# Shaping a minibinder for a Streptomyces STAS domain-containing protein

An aspartate sits at the end of a loop, just where a serine and a threonine begin a helix. This polar spot, flanked by leucines and other hydrophobic side chains, marks the site on our target, a STAS domain-containing protein from Streptomyces.

Target sequence: MLHVTDRAGDHVTATLPEDVDLDTTPGLRALGDRMIDEGCRHLTLDASRVAVLDSTGITALIAWYQRLVALDGSLTVTGLSEHLSALLVRLGLHGVITEPDAPVTDPAGGV

The starting minibinder, 70 residues long: PEKMTEKQKKEFRKFMKKGFKEYLKVPKKQGWVLTKENLEDLIDYLIDTYPFEYALKAGEEFIKYLIENQ

Predicted starting complex, target first:
């Protein structure tokens, strides 16, 4: 369940559940879409609790990203695990994921 | 998670590539665009992570979303 933790003007911060998948995505989409309908332009998603993210869950992220960009806003996903972050980068979704640095590139592997 | 057989993997790849061909027919939005390389990575992820029937459903919904929302 998408849980709003902060709302300030057109900025919303919410927490993604542990499972973002075929079963949960319809409800998550509805809540996020409603936030955007109600005036959210800058959505920050705390993904630190996410354990499962499948392609259906990824469509929710894409859907929100595309809507927010069309409204001159932004989507930011924070706290994804290392392997889920890498998955999204491999899928070409780096622009949706805002890590503090690009995928920890300089210290370890120097990509 | 239940592993796909090699026959199921082959069927799944064929299914996803067929959907990608339909996606290519649609004018693309700015921002995020699915490439062939991104699709292959998604396919591998779904094969490695999910049983065949779940992967088919998840993959179908992904492609359908992309086609419908360009």
């Amino acid at each position: 369940m998408l849980h709003v933790t902060d709302r300030a003007g057109d900025h919303v911060t919410a927490t993604l559940p542990e499972d973002v998948d075929l079963d949960t995505t319809p409800g998550l989409r509805a809540l996020g879409d409603r936030m955007i309908d109600e005036g959210c332009r800058h959505l920050t998603l705390d993904a630190s609790r996410v354990a499962v993210l499948d392609s259906t869950g990824i469509t929710a992220l894409i859907a929100w990203y595309q809507r927010l960009v069309a409204l001159d806003g932004s989507l930011t996903v924070t706290g994804l695990s290392e392997h889920l972050s890498a998955l999204l980068v491999r899928l070409g979704l780096h622009g949706v994921i805002t890590e503090p640095d690009a995928p920890v590139t300089d210290p370890a592997g120097g990509v | 998670p239940e592993k796909m057989t090699e026959k199921q993997k082959k069927e799944f790849r064929k299914f996803m590539k067929k959907g990608f061909k339909e996606y290519l027919k649609v004018p693309k939005k700015q921002g995020w665009v699915l490439t062939k390389e991104n699709l292959e990575d998604l396919i591998d992820y779904l094969i490695d992570t999910y049983p065949f029937e779940y992967a088919l459903k998840a993959g179908e919904e992904f492609i359908k979303y992309l086609i419908e929302n360009q």

Every structure and binding effect described here is computed, not measured.

At the start, the binder's helix 2 lies against target Ser55, Leu87, Arg90 and Leu91. Its helix 3 runs from target Leu22, past that aspartate, Asp54, and on to Thr59 and Gln66. Binder loops supply Trp32 and Tyr50. Each mutant is made from the working design, the best so far, and compared with it. Swaps are always in the binder.

## Around target Asp54 and Ser55

The first mutant has asparagine in place of Phe62, and it underperforms in silico. The phenylalanine, on helix 3, rests against target Ser55 and Thr59. The mutant cannot be placed on the target with confidence, so its contacts are unknown, but a small polar amide probably cannot cover the surface that the ring does. Phe62 stays.

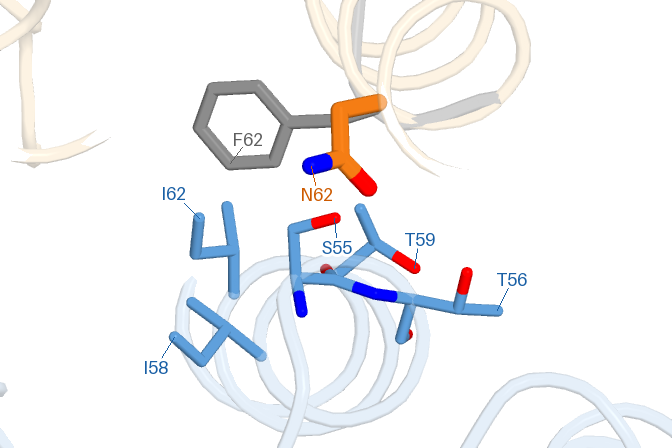
Asparagine (orange) in place of Phe62 (gray), with the mutant laid onto the earlier pose and target residues, including Ser55 and Thr59, in blue. These views use one predicted model apiece and draw its polar contacts as dashes; the description keeps to bonds found in a majority of the models.

Phenylalanine in place of Tyr50 is predicted to strengthen binding. The tyrosine, in the loop between helices 2 and 3, lies against target Asp54. Phenylalanine keeps that contact and adds Val52, suggesting that the ring settles better beside a hydrophobic neighbour without its hydroxyl. Binder Tyr45 also gains packing with target Leu84, and binder Tyr54 with target Asp54. This becomes the working design.

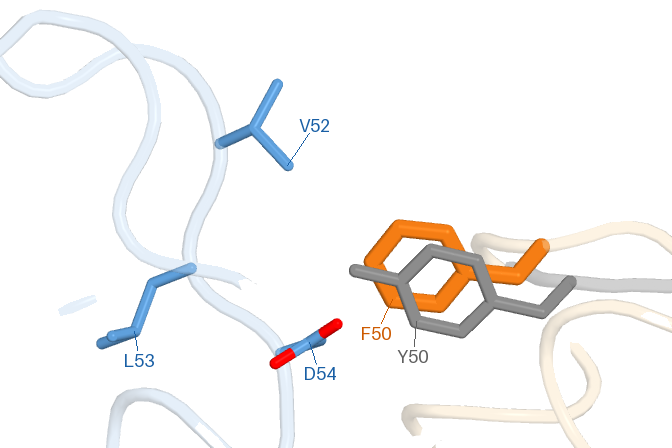
Phenylalanine in place of Tyr50, beside target Val52, Leu53 and Asp54.

With serine in place of Phe50, the predicted effect is negative. The ring that covers target Val52 and Asp54 is gone, and no reliable arrangement of the complex emerges. Serine is presumably too short and polar to do the same job, so Phe50 is retained.

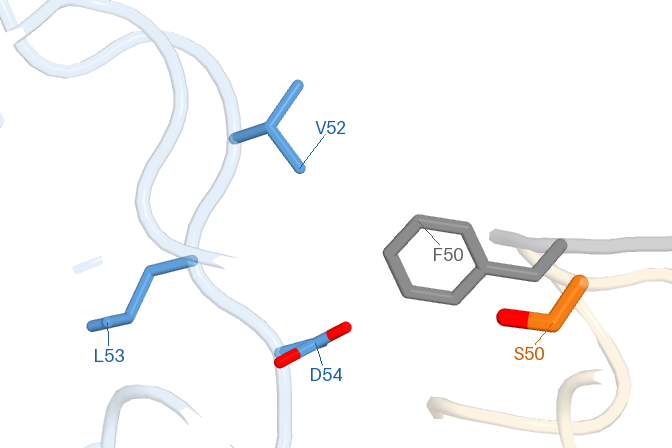
Serine in place of Phe50, with target Val52, Leu53 and Asp54.

Methionine in place of Lys57 is expected to reduce affinity sharply. This helix 3 lysine leans on target Leu22, a contact that methionine might seem well suited to make, yet the mutant's placement is uncertain. The contacts do not explain so large a loss. The working design keeps its lysine.

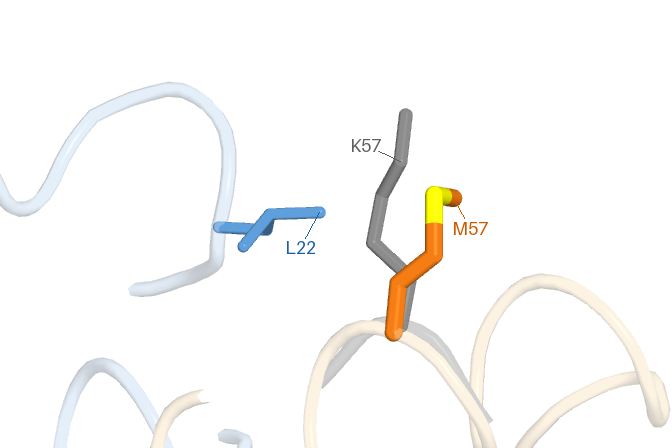
Methionine in place of Lys57, near target Leu22.

The next mutant combines isoleucine in place of Tyr45 with leucine in place of Phe50, and it underperforms badly in silico. From helix 2, Tyr45 hydrogen-bonds to the backbone of target Leu53 and nestles against His83, Leu84 and Leu87, while Phe50 covers target Val52 and Asp54. The mutant yields no dependable complex and is dropped. Losing the hydroxyl and the reach of both rings is a plausible cause, though neither swap can be singled out.

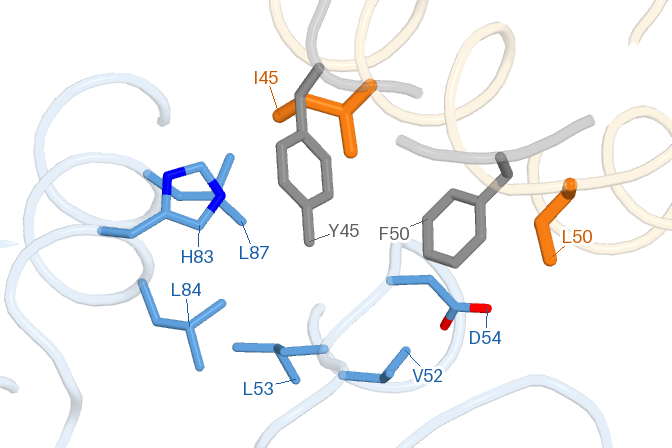
Isoleucine in place of Tyr45 and leucine in place of Phe50, with target Val52 to Asp54, His83, Leu84 and Leu87.

Aspartate in place of Ala58 is predicted to strengthen binding greatly. The alanine, on helix 3, touches target Asp54 and hydrogen-bonds to Ser55 through its own backbone. Aspartate forms hydrogen bonds with both the side chains and the backbone of target Ser55 and Thr56, and fits against Leu22, Asp54 and Ser55.

The first turn of a helix exposes backbone NH groups and carries a partial positive charge, which suits a carboxylate. Capping the target helix in this way appears to outweigh the nearby negative charge of target Asp54. Asp58 is carried forward.

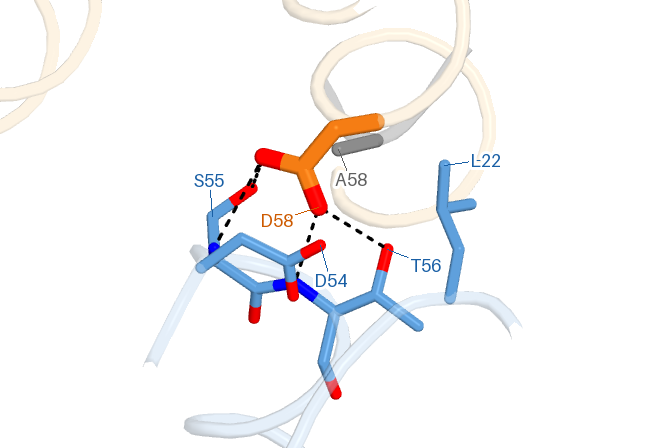
Aspartate in place of Ala58, among target Leu22, Asp54, Ser55 and Thr56.

## Along binder helix 3

Phenylalanine in place of Ile63 leaves predicted binding essentially unchanged. Neither side chain makes lasting contact with the target, which probably explains the indifference. Elsewhere, binder Leu42 and Tyr65 pick up target Leu91 and Ala63, respectively, while Asp58 loses touch with target Leu22. The swap is not adopted.

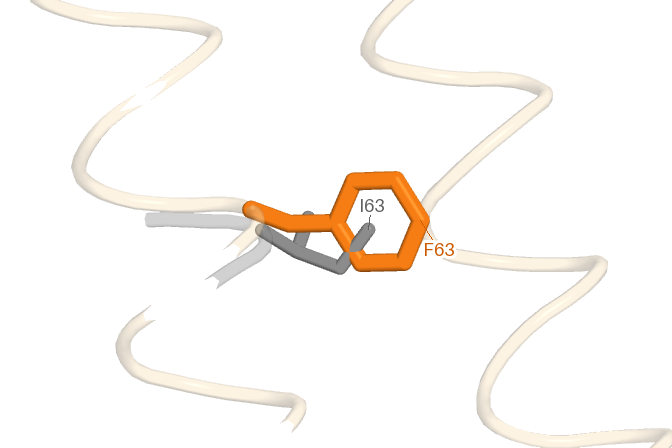
Phenylalanine in place of Ile63, with no target residue close enough to draw.

For histidine in place of Asp58 together with threonine in place of Tyr65, the predicted effect is strongly negative. The swaps remove the carboxylate that engages target Ser55 and Thr56 and the ring that lies on Thr59. Either loss could matter, and the modelled complex is too uncertain to show what the replacements do. Both are discarded.

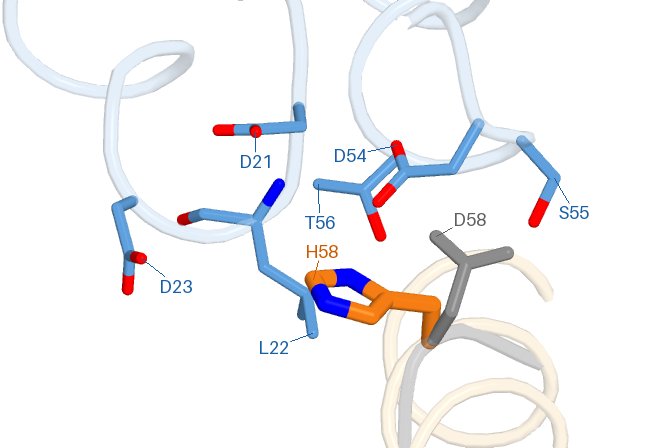
Histidine in place of Asp58, laid onto the earlier pose near target Asp21 to Asp23 and Asp54 to Thr56.

Pairing histidine in place of Asp58 with leucine in place of Tyr45 is also expected to reduce affinity severely. Again there is no convincing placement. Leucine cannot reproduce the tyrosine's hydrogen bond to target Leu53, and histidine lacks the negative charge that suits the start of the target helix. Histidine is a suspect in both double mutants, but is not tested alone. The working design stands.

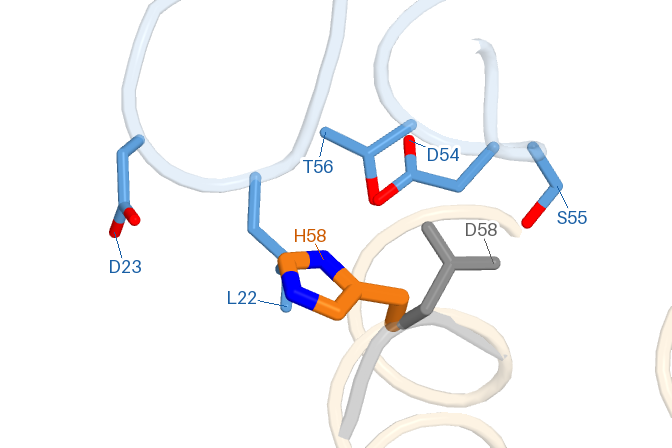
Histidine in place of Asp58, overlaid on the earlier pose beside target Leu22, Asp23 and Asp54 to Thr56.

Arginine in place of Asp58, as a single swap, underperforms by a wide margin in silico. A positive charge beside target Asp54 looks attractive on paper, but the mutant finds no well-defined position. The likely reason is that a bulky hydrogen-bond donor cannot replace a compact acceptor at target Ser55 and Thr56. Asp58 remains.

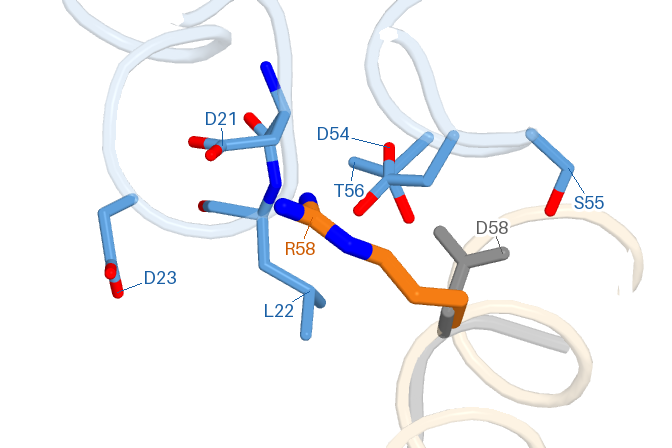
Arginine in place of Asp58, laid onto the earlier pose with target Asp21 to Asp23 and Asp54 to Thr56.

## The binder loop facing target Gln66

Isoleucine in place of Gly31 is expected to enhance affinity. Glycine only grazes target Gln66, whereas isoleucine settles against the target's Tyr65, Gln66 and Val69. The new hydrophobic side chain seems to extend the interface over a stretch of helix that glycine leaves uncovered. Ile31 joins the working design.

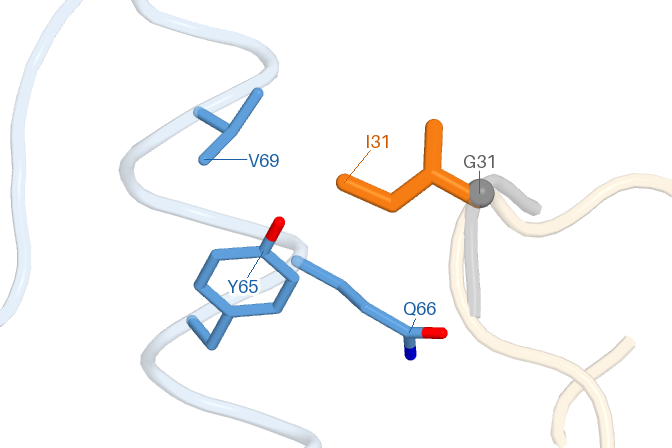
Isoleucine in place of Gly31, beside target Tyr65, Gln66 and Val69.

Next door, lysine in place of Trp32 is predicted to weaken binding drastically. Tryptophan lies against target Ile62, Gln66 and Leu93, hydrogen-bonds to the backbone of Leu91, and uses its own backbone to bond to Gln66. Lysine holds no stable contact. The binder shifts, and its Gln30, Tyr45 and Tyr54 lose packing with target Gln66, His83 and Asp54, respectively. The indole appears to anchor the wider interface, and it is kept.

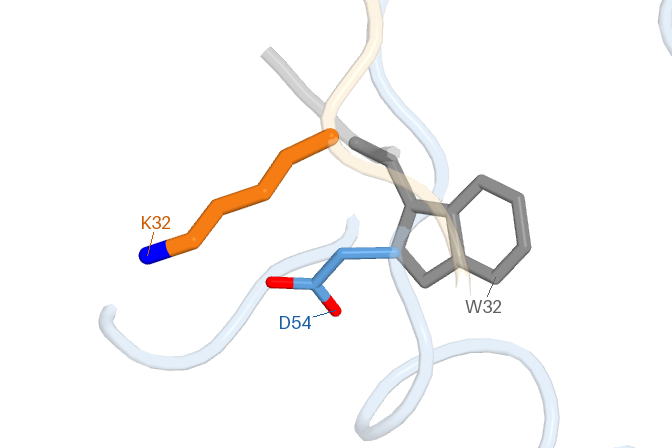
Lysine in place of Trp32, with the old binder laid onto the new pose and target Asp54 drawn.

A mutant with arginine in place of Gln30 underperforms in silico. Both side chains rest on target Gln66, so the local contacts offer no clear explanation. Farther away, binder Leu46 loses contact with target Ser55, which may or may not contribute. Gln30 stays.

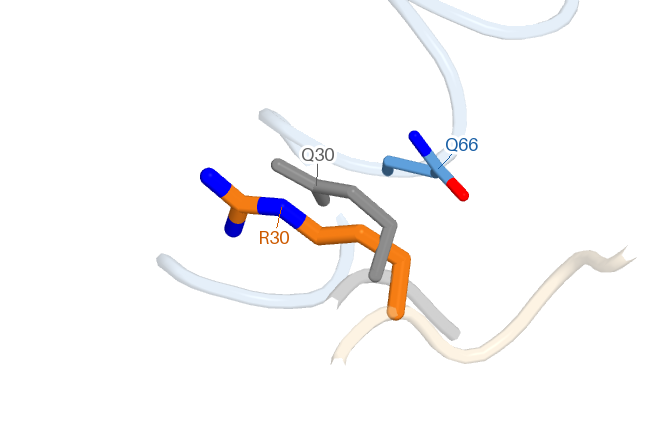
Arginine in place of Gln30, next to target Gln66.

## Binder helices 2 and 3, from target Arg90 to Ser55

With isoleucine in place of Asn38, the predicted effect is negative and large. The asparagine, on helix 2, hydrogen-bonds to the backbone of target Arg90 and touches Leu91. Isoleucine retains only the Leu91 contact, although binder Gln30 gains a hydrogen bond to target Gln66. The lost bond may contribute, and a side chain that branches close to the backbone may sit poorly here. The swap is set aside.

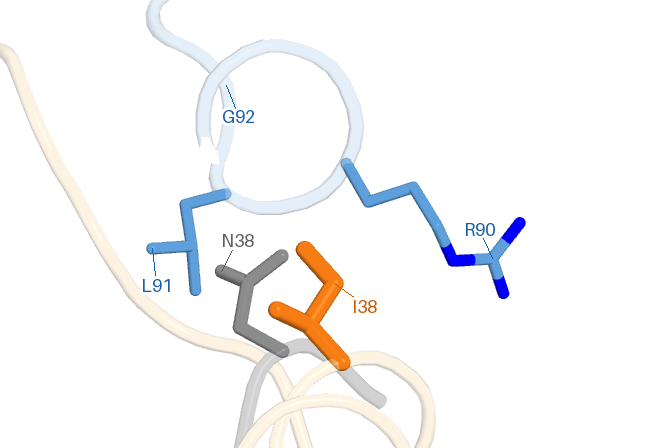
Isoleucine in place of Asn38, near target Arg90, Leu91 and Gly92.

A double mutant, with lysine in place of Asn38 and tryptophan in place of Asp41, outperforms the working design in silico. Lysine keeps the contact with target Leu91 but gives up the hydrogen bond to Arg90, and binder Leu46 parts from target Ser55. Tryptophan lies against target Arg90, as the aspartate does. An indole offers arginine a broad face for packing and possibly a cation–π interaction, but the gain belongs to the pair of swaps. Both are carried forward.

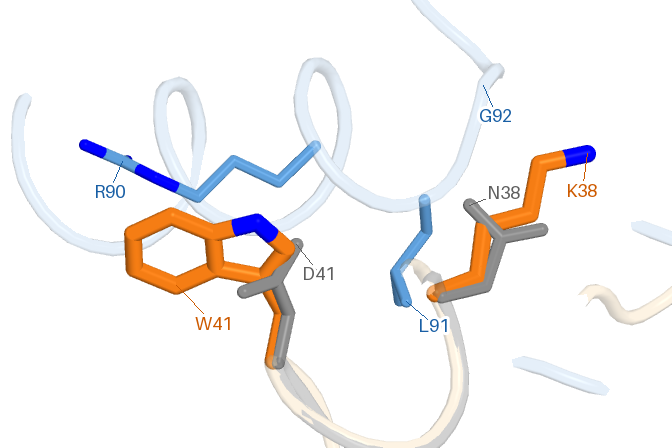
Lysine in place of Asn38 and tryptophan in place of Asp41, with target Arg90, Leu91 and Gly92.

Glycine in place of Asp58 plus arginine in place of Tyr65 is predicted to weaken binding greatly. Of the aspartate's network, glycine keeps just a backbone hydrogen bond to target Ser55. Arginine still touches target Thr59, but loses Ala63 and brings positive charge near Arg29. Binder Ile31 and Trp32 also lose interactions with target Gln66, as does Phe62 with target Thr59. Both swaps plausibly contribute, and neither is kept.

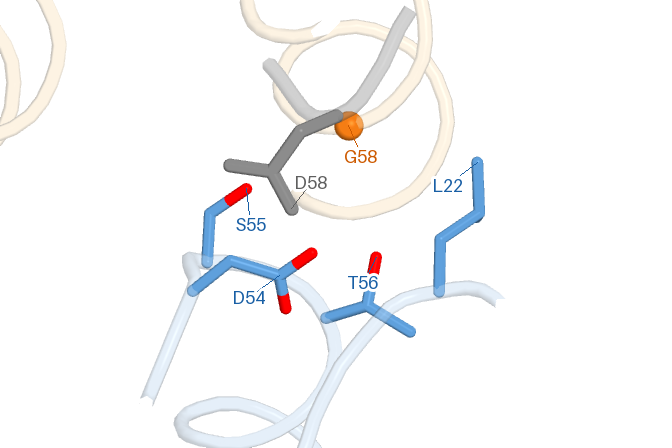
Glycine in place of Asp58, with target Leu22, Asp54, Ser55 and Thr56.

Valine in place of Lys38 is expected to reduce affinity steeply. Both residues contact target Leu91. At target Ser55, binder Leu46 regains contact while Asp58 loses the hydrogen bond from its own backbone. These small changes hardly explain the outcome. Valine, like isoleucine, is hydrophobic and branches at the β-carbon, so that type of side chain may be ill suited to this helical position. Lys38 is retained.

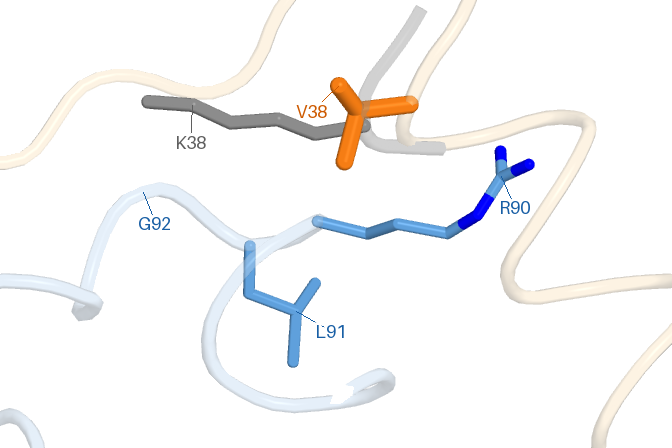
Valine in place of Lys38, beside target Arg90, Leu91 and Gly92.

Lysine in place of Phe50, combined with alanine in place of Asp58, underperforms heavily in silico. Lysine merely brushes target Val52 and Asp54, where the ring makes steady contact, and alanine retains only a backbone hydrogen bond to target Ser55. At target Leu22, binder Glu61 loses contact while Tyr54 gains a hydrogen bond. The result agrees with the earlier single swaps at both positions, and the working design is unchanged.

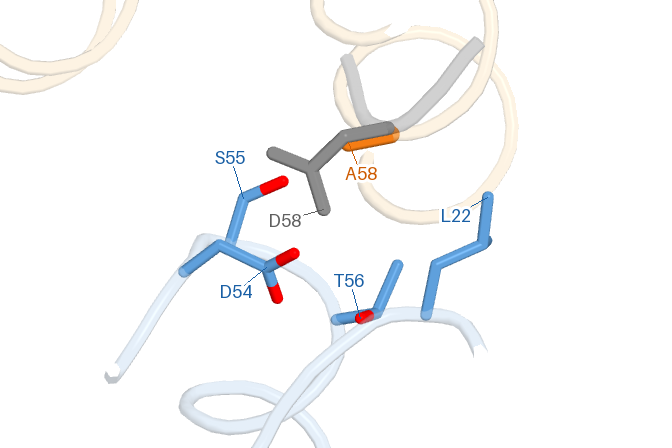
Alanine in place of Asp58, near target Leu22, Asp54, Ser55 and Thr56.

## The whole interface

The best design overall carries Ile31, Lys38, Trp41, Phe50 and Asp58, and it far outperforms the starting design in silico.

Its sequence: PEKMTEKQKKEFRKFMKKGFKEYLKVPKKQIWVLTKEKLEWLIDYLIDTFPFEYALKDGEEFIKYLIENQ

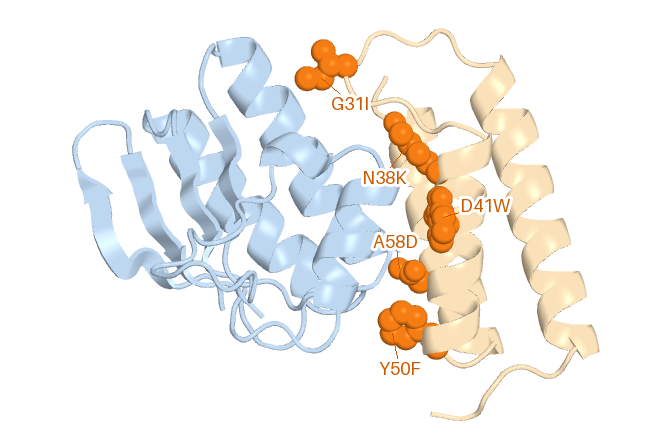
The final complex, with the target in pale blue, the binder in pale orange and the side chains that differ from the start as orange spheres.

The predictions favor a compact, negatively charged acceptor at binder position 58, where aspartate meets target Ser55 and Thr56 and gives the only large predicted gain of any step. Around it they favor aromatic rings: Trp32 against target Ile62 and Leu93, Phe50 over target Val52 and Asp54, and Phe62 on target Ser55 and Thr59. A hydrophobic Ile31 extends the interface to target Val69. The binder's Tyr45, Tyr65 and Trp41 fit the aromatic pattern, though their support comes only from paired swaps.

The predictions also prefer lysine or asparagine to β-branched residues at binder position 38, glutamine to arginine at 30, and lysine to methionine at 57. They argue against trading the interface rings for small polar or charged side chains, and against putting arginine at 58 merely because target Asp54 is close. At that spot, matching the hydrogen-bond donors of the target helix appears to matter more than pairing opposite charges.